Antibody variants against a LAGLIDADG domain-containing protein

The target is a homing endonuclease LAGLIDADG domain-containing protein from Burkholderiales: MNNLTSVVVPEPAQFYCEADERNFFTWLSGIDGISKYVGTQSGLNLTIPTPMDRGSFYDLVGLLSRYSLDLKCLRPLTINHPDQWFTDKKNYWYEKVFSS

The starting antibody Fv, numbered sequentially along each chain, is: VH: EVQLVQSGAEVKKPGESLKISCKGSGYTLYKIWIGWVRQMPGKGLEWMGIILLAVGLTRYSPSFQGQVTISADKSITTAYLQWSSLKASDTAMYYCARIDFLKADSDLLLWGQGTLVTVSS VL: DIVMTQTPLSSPVTLGQPASISCRSSQSLDISIGTIDLSWLQQRPGQPPRLLIYEGSNRASGVPDRFSGSGAGTDFTLKISRVEAEDVGVYYCMQMDIHKLTFGGGTKVEIK

The predicted pose of the binder on its target:
Amino acid sequence: MNNLTSVVVPEPAQFYCEADERNFFTWLSGIDGISKYVGTQSGLNLTIPTPMDRGSFYDLVGLLSRYSLDLKCLRPLTINHPDQWFTDKKNYWYEKVFSS
Amino acid sequence: EVQLVQSGAEVKKPGESLKISCKGSGYTLYKIWIGWVRQMPGKGLEWMGIILLAVGLTRYSPSFQGQVTISADKSITTAYLQWSSLKASDTAMYYCARIDFLKADSDLLLWGQGTLVTVSS
Amino acid sequence: DIVMTQTPLSSPVTLGQPASISCRSSQSLDISIGTIDLSWLQQRPGQPPRLLIYEGSNRASGVPDRFSGSGAGTDFTLKISRVEAEDVGVYYCMQMDIHKLTFGGGTKVEIK
Repeated sequence: MNNLTSVVVPEPAQFYCEADERNFFTWLSGIDGISKYVGTQSGLNLTIPTPMDRGSFYDLVGLLSRYSLDLKCLRPLTINHPDQWFTDKKNYWYEKVFSS
Repeated sequence: EVQLVQSGAEVKKPGESLKISCKGSGYTLYKIWIGWVRQMPGKGLEWMGIILLAVGLTRYSPSFQGQVTISADKSITTAYLQWSSLKASDTAMYYCARIDFLKADSDLLLWGQGTLVTVSS
Repeated sequence: DIVMTQTPLSSPVTLGQPASISCRSSQSLDISIGTIDLSWLQQRPGQPPRLLIYEGSNRASGVPDRFSGSGAGTDFTLKISRVEAEDVGVYYCMQMDIHKLTFGGGTKVEIK
């Protein structure tokens, strides 16, 4: 029926100030395509209904990129997506998501 | 000790405005969500809306969109539920719920004591 | 939207006997890391709700071990192994995320 996919984002190594951490969670909380985030020892677990819309995915790529977080964790959101945009090599983030 | 304290019971007439509050303490504003829940006499729990306290990012239940305003004053860690014009059908108990998705146990979800709103001629 | 349906609507039980409450969701509440996106609330007469069980099976602090939550996918159960007088009230299943809170319709537990 509906698929809830977990994406485990490594914790940001540090936040340099309160405003920095506030901006991270504000950006994250504003991504409509994310249902939930849960803190764990392994990192920040994002619960995402799939297939994810382009806008939400793009915002998530932007967030992780701004905090220098590894984008490979986003692969599960792209591989079986019915929209071919998610595997289009022209996207600036493609190599960072799919490189090994 | 973390507690949610709601404003006291209200007795109002139809057409009057009302703003009730939910005040917390000891939590980080940018991670804390406040949900508002209605319970009509003898009925179950109905979600009204949710707000990210620090920013004011608000999401409403379709049944309550345009019927109430949810807002916050981050300087005093307080969320608000507001009506511009009360109806008799607004008579109910109103709860706030504090949610910190990064926590477990009682820190995950805490409930206010409730605010009884009575609207009658 | 997720729809959550509880059965039974009312569960009269004899003191000291078990009670079992079911919740069915319209969508799977399994999270791929092995956790369950389901909570149980207890509302005693005249009191606000309180968190009883979180993440499917974890008891909140101060909740007696006679309460247990189980289930996966779309089918979940709250059990009270030996009902006590203080367990009278209404029990709700609940799902919450950054978009909304979703409640089941509630199950009233009462002593017969």

Every structure and every effect on binding here is a computed prediction, and none has been measured.

What happens with the paired edits VH Tyr30Trp/VL Ile98Ser? Tyr30 hydrogen bonds to target Glu21 and lies against Arg22 and Phe25, while Ile98 touches target Ser29 and Tyr37 and pairs its backbone with Ser35. The variant ranks lower than the parent sequence, the best design so far. It has no reliable predicted pose, and the loss cannot be assigned to either edit alone.

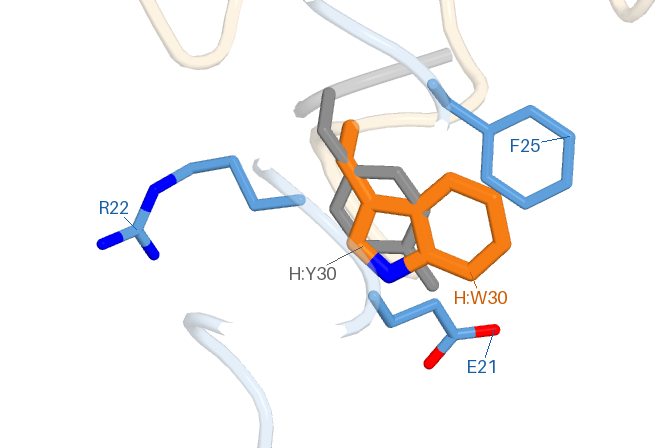
VH Tyr30Trp is shown with the old side chain in gray, the new one in orange, and target Glu21, Arg22 and Phe25 in blue. These views use one predicted model apiece and draw its polar contacts as dashes; the description keeps to bonds found in a majority of the models.

How does VH Tyr30Thr fare, putting a short hydroxyl-bearing side chain in place of the ring beside target Glu21, Arg22 and Phe25? It is expected to hurt. The antibody cannot be placed with confidence, so we can only infer that this parent sequence depends on some of the tyrosine's contacts.

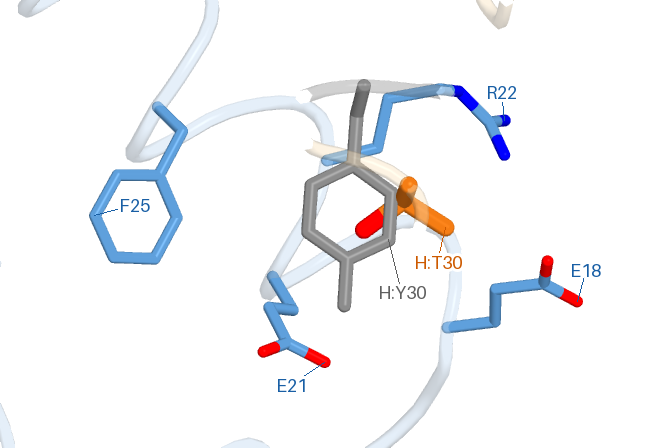
VH Tyr30Thr appears beside target Glu18, Glu21, Arg22 and Phe25.

What about VH Leu52His, at a CDR-H2 position that only grazes target Thr26 and Ser29? The calculation disfavors it. No dependable pose emerges, though a polar ring may fit poorly in a space occupied by leucine.

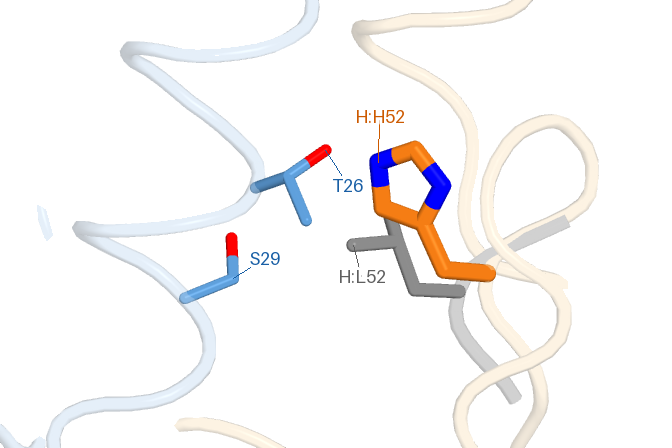
VH Leu52His is laid onto the parent's pose near target Thr26 and Ser29.

On the other chain, what does VL Ile31Asn do, given that the isoleucine makes only faint contact with target Ser6 and Thr47? It is inferior by the score, and its binding geometry is uncertain. Nonpolar bulk may help shape CDR-L1, but such slight contacts do not settle the reason.

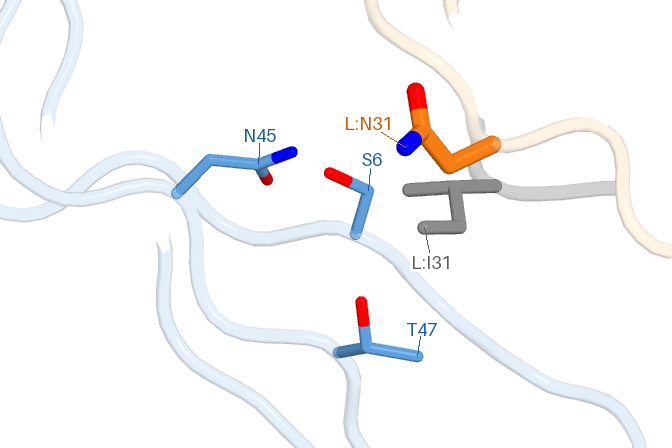
VL Ile31Asn is drawn with target Ser6, Asn45 and Thr47.

Does it matter if VH Leu52Ile swaps one isomer for another at the fringe of target Thr26 and Ser29? The edit is computed to be unfavorable and yields no trustworthy pose. Since histidine and isoleucine both rank below leucine, the position may need leucine's particular shape, which hydrophobicity alone does not supply.

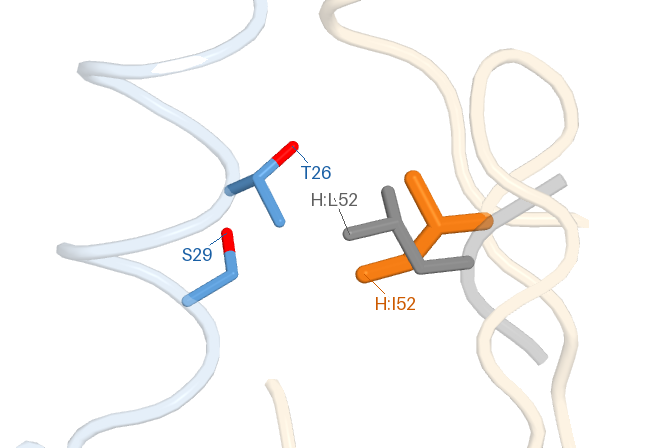
VH Leu52Ile is shown near target Thr26 and Ser29.

What follows from VH Tyr30Phe, which keeps the ring that meets target Glu21, Arg22 and Phe25 but removes its hydroxyl? This step ranks lower. With the complex poorly defined, loss of the hydrogen bond to target Glu21 is a plausible but unconfirmed cause.

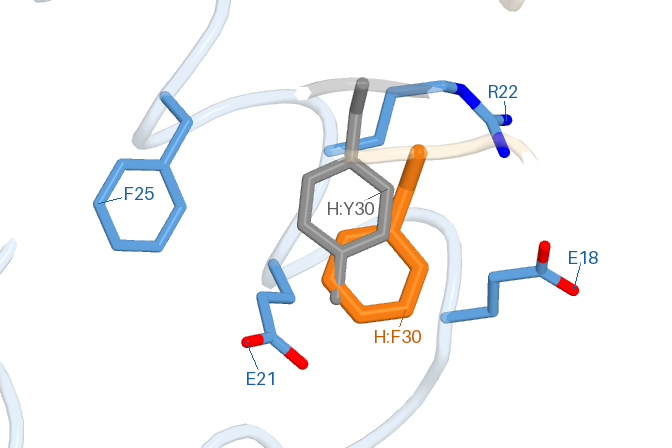
VH Tyr30Phe appears with target Glu18, Glu21, Arg22 and Phe25.

In CDR-L3, VL His99 rests against target Asp32 and hydrogen bonds to the backbone of Asp32 and Ile34. How does VL His99Leu compare? It is expected to hurt. The model offers no firm placement, but a leucine side chain cannot form hydrogen bonds and probably leaves those backbone groups without a partner.

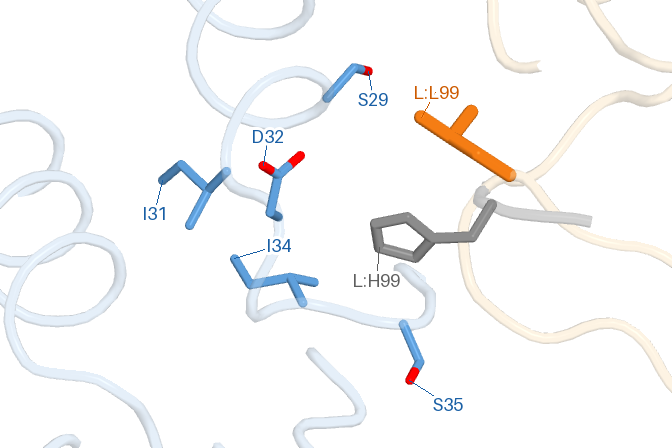
VL His99Leu is overlaid on the parent's pose beside target Ser29, Ile31, Asp32, Ile34 and Ser35.

Nearby, VL Asp97 lies against target Ser35. What is the effect of VL Asp97Thr? It ranks far higher and becomes the parent sequence. Threonine touches the same serine, and the new contacts arise in CDR-L1: VL Ile31 meets target Leu4, VL Ser32 forms a backbone hydrogen bond with that leucine, and VL Ile33 meets target Ser6. The benefit seems indirect, perhaps because a neutral, branched residue lets the neighboring loop settle against the target's N-terminal strand.

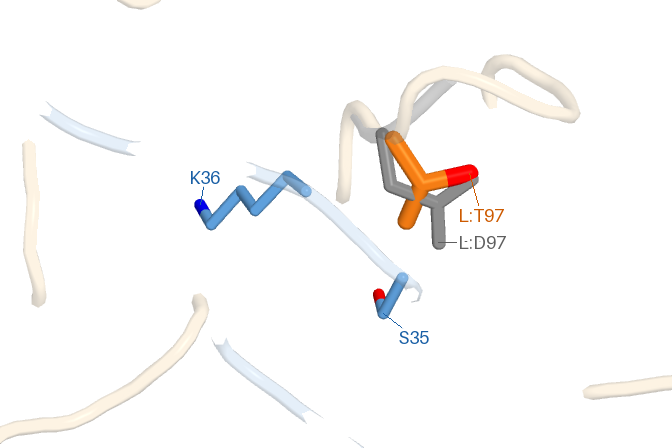
VL Asp97Thr is drawn beside target Ser35 and Lys36.

What does moving a methyl branch do in VL Ile98Leu? The isoleucine now contacts target Ser29, Lys36 and Tyr37 and shares a backbone hydrogen bond with Ser35. The edit is strongly disfavored by the calculation, and no convincing pose remains. Isoleucine's exact shape may be what lets side-chain packing and backbone pairing coexist.

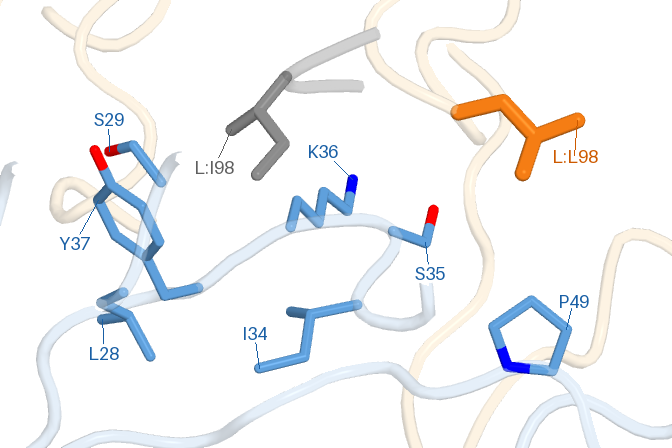
VL Ile98Leu is laid onto the parent's pose among target residues including Ser29, Ser35, Lys36 and Tyr37.

VH Arg59 forms a salt bridge with target Asp32 and a hydrogen bond to the backbone of Ser29. Where does VH Arg59Val rank? It falls far lower, with no reliable placement. Valine has neither the charge nor the reach for those interactions, which likely explains the drop.

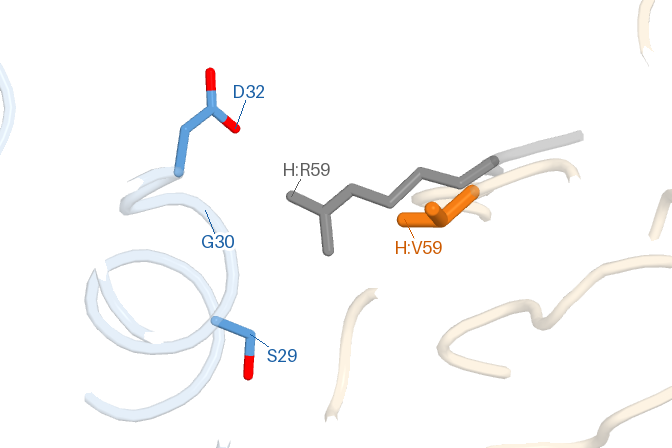
VH Arg59Val appears near target Ser29, Gly30 and Asp32.

Suppose the charges change on both chains, through VH Leu57Glu/VL Asp30Arg. With Leu57 resting on target Ser29 and Asp30 just brushing target Leu4, what should we expect? The pair is computed to be very unfavorable. The resulting pose is uncertain, and either the added carboxylate, the charge reversal or both could be responsible.

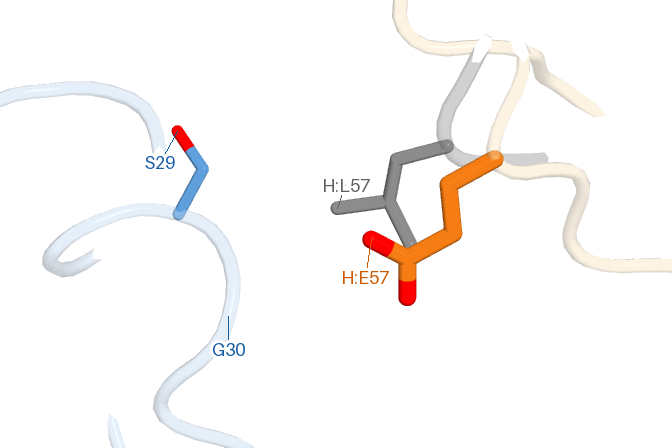
VH Leu57Glu is shown with target Ser29 and Gly30.

How do two larger side chains fare in VH Leu102Trp/VL Ser32Gln? Leu102, in CDR-H3, contacts target Phe25, Tyr37 and Val38, while Ser32 touches target Thr5 and hydrogen bonds to the backbone of Leu4 and Ser6. The variant is far inferior by the score. Tryptophan reaches target Glu11, Phe25, Gly39 and Leu44, but glutamine only skims Ser6. Target Tyr37 also loses its contacts with VH Trp33, VH Phe101 and VL Ile98. Added bulk may pry the interface apart, though the two edits cannot be separated.

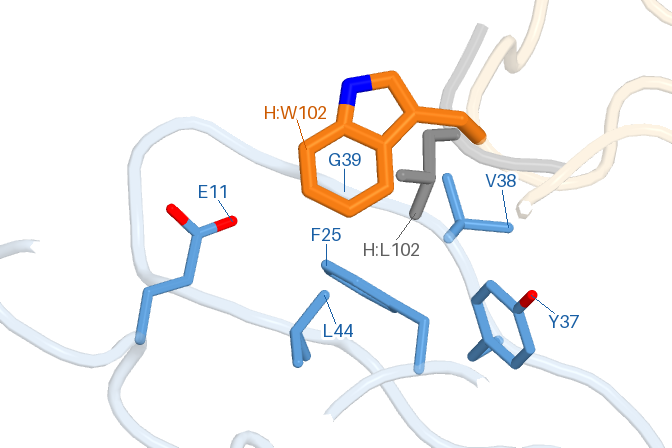
VH Leu102Trp is drawn among target Glu11, Phe25, Tyr37, Val38, Gly39 and Leu44.

What if VH Leu57Phe puts an aromatic ring where leucine meets target Ser29? This is expected to hurt. Phenylalanine spreads over target Thr26, Ser29 and Gly30, so the contacts do not explain the loss. Touching more of a helix need not improve a design.

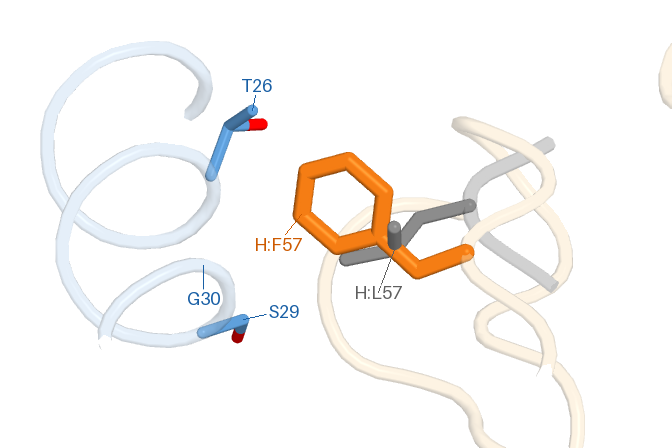
VH Leu57Phe appears beside target Thr26, Ser29 and Gly30.

Back at the leucine that touches target Phe25, Tyr37 and Val38, how does VH Leu102Tyr do? It is favored by the calculation and is carried forward. Tyrosine keeps contact with target Phe25 and Tyr37, extends to Glu11, Gly39 and Leu44, hydrogen bonds to Glu11 and pairs its backbone with Gly39. A ring with a polar tip appears to suit a largely nonpolar patch bordered by a carboxylate.

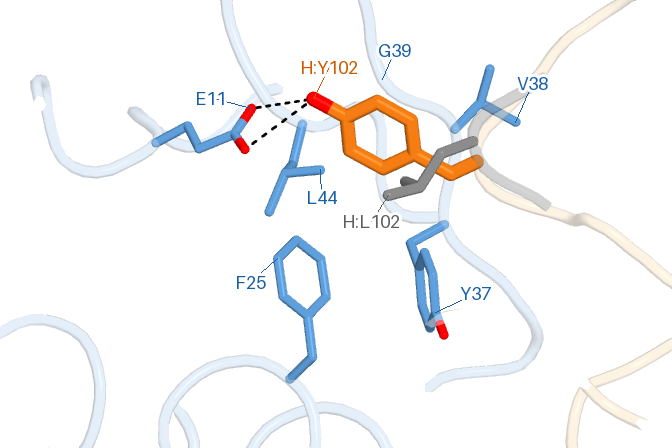
VH Leu102Tyr is shown among target Glu11, Phe25, Tyr37, Val38, Gly39 and Leu44.

VL Ile98Val keeps the beta branch but removes a carbon from the residue that meets target Ser29 and Tyr37 and pairs with Ser35. Which way does it go? It ranks far lower, and the model cannot settle on a complex. Taken with the leucine result, this suggests that both the length and the branching of isoleucine matter.

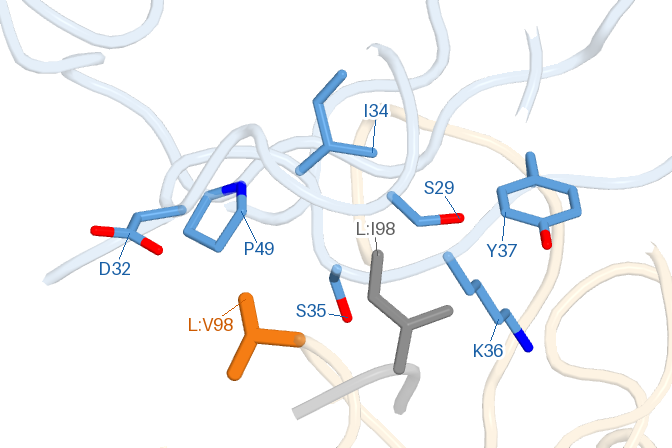
VL Ile98Val is overlaid on the parent's pose near target residues including Ser29, Ser35, Lys36 and Tyr37.

What comes of VL Ile33Asn, where the isoleucine lies against target Ser6? It is superior by the score and joins the parent sequence. Asparagine preserves the contact and adds a hydrogen bond to the serine, which may make it a better match for this polar spot.

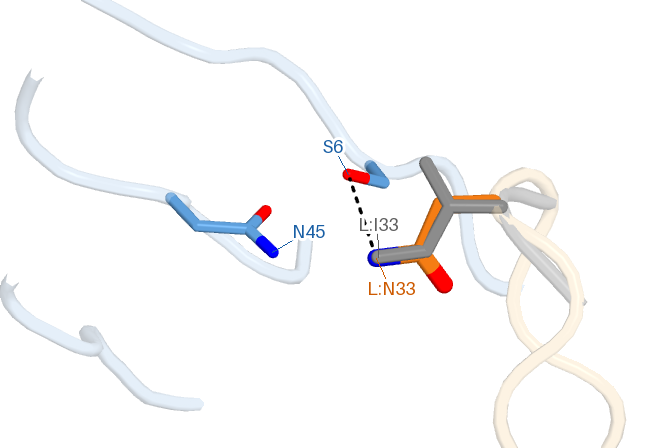
VL Ile33Asn is drawn with target Ser6 and Asn45.

In this parent sequence, VH Tyr30 hydrogen bonds to target Glu18 and also touches Glu21 and Arg22, while VH Val55 rests on target Thr26. What does VH Tyr30Thr/Val55Ser do? The pair is expected to help, and both edits are kept. Thr30 hydrogen bonds to target Glu21 and still touches Arg22, and Ser55 stays on Thr26. VH Ala54 gains contact with target Arg22 and VL Ile98 with target Lys36, while VL Asp37 loses contact with target Leu4.

Smaller side chains may let VH sit closer to the helix. Yet Tyr30Thr alone ranks lower in the starting design, so the difference could come from Ser55, from the intervening edits or from their combination.

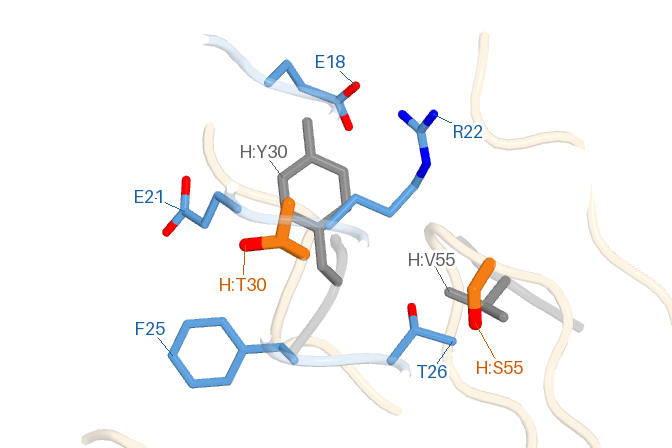
VH Tyr30Thr/Val55Ser appears with target Glu18, Glu21, Arg22, Phe25 and Thr26.

VL Asn33 now touches target Ser6 without the hydrogen bond. How does VL Asn33Val compare? It ranks about level, and the parent sequence keeps asparagine. Valine makes the same contact, which suggests that a polar group is not essential and that being smaller than isoleucine may matter as much.

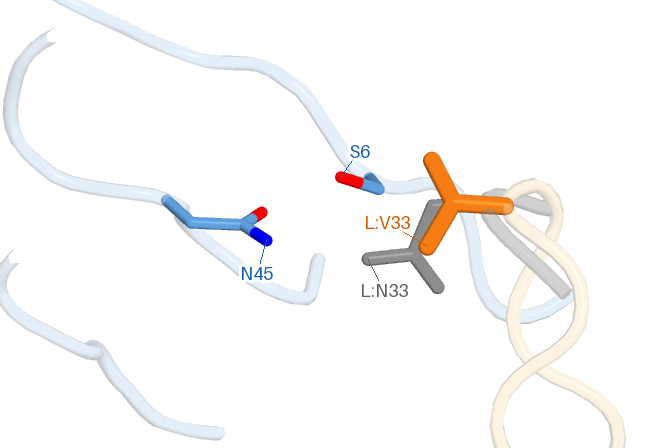
VL Asn33Val is shown beside target Ser6 and Asn45.

The best design overall carries VH Tyr30Thr/Val55Ser/Leu102Tyr and VL Ile33Asn/Asp97Thr. It ranks far above the start and has a confidently predicted interface. Its sequence is: VH: EVQLVQSGAEVKKPGESLKISCKGSGYTLTKIWIGWVRQMPGKGLEWMGIILLASGLTRYSPSFQGQVTISADKSITTAYLQWSSLKASDTAMYYCARIDFYKADSDLLLWGQGTLVTVSS VL: DIVMTQTPLSSPVTLGQPASISCRSSQSLDISNGTIDLSWLQQRPGQPPRLLIYEGSNRASGVPDRFSGSGAGTDFTLKISRVEAEDVGVYYCMQMTIHKLTFGGGTKVEIK

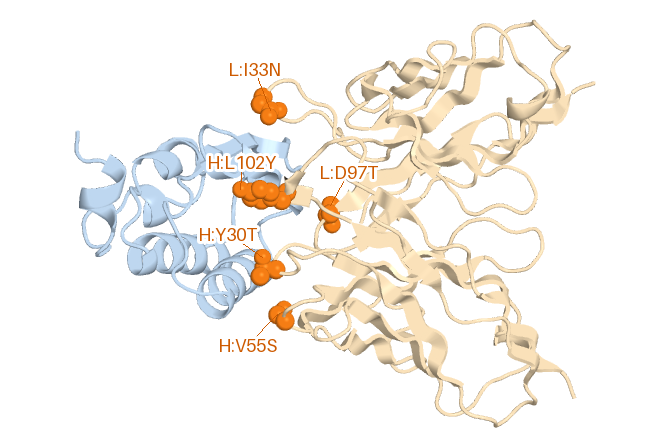
The whole complex is shown with the target in pale blue, the binder in pale orange and the side chains that differ from the start as orange spheres.

What, then, does this target want from a binder? Along the target strand from Ser35 to Gly39, the predictions favor threonine over aspartate at VL 97, isoleucine at VL 98, and tyrosine at VH 102, where it also reaches target Glu11 and Phe25. VH Trp33 hydrogen bonds to target Tyr37, and VL Asp37 forms a salt bridge with target Lys36. Nearby, the calculation prefers VH Arg59 and VL His99, polar side chains able to bond to the target's backbone.

On the target helix, the favored arrangement has small hydroxyl-bearing residues at VH 30 and 55, supported only as a pair in the later background, with VH Lys31 opposite target Glu21 and leucines at VH 52 and 57. Along target Leu4 to Ser6, it has isoleucine at VL 31, a backbone-bonding serine at VL 32, and a compact residue such as asparagine or valine at VL 33.

The predictions argue against even conservative replacements of VL Ile98 or VH Leu52, against aliphatic residues at VH 59 or VL 99, and against phenylalanine at VH 57. They also disfavor the combinations VH Glu57 with VL Arg30 and VH Trp102 with VL Gln32. Added bulk is favored where it brings a matching polar group and preserves the packing around target Tyr37.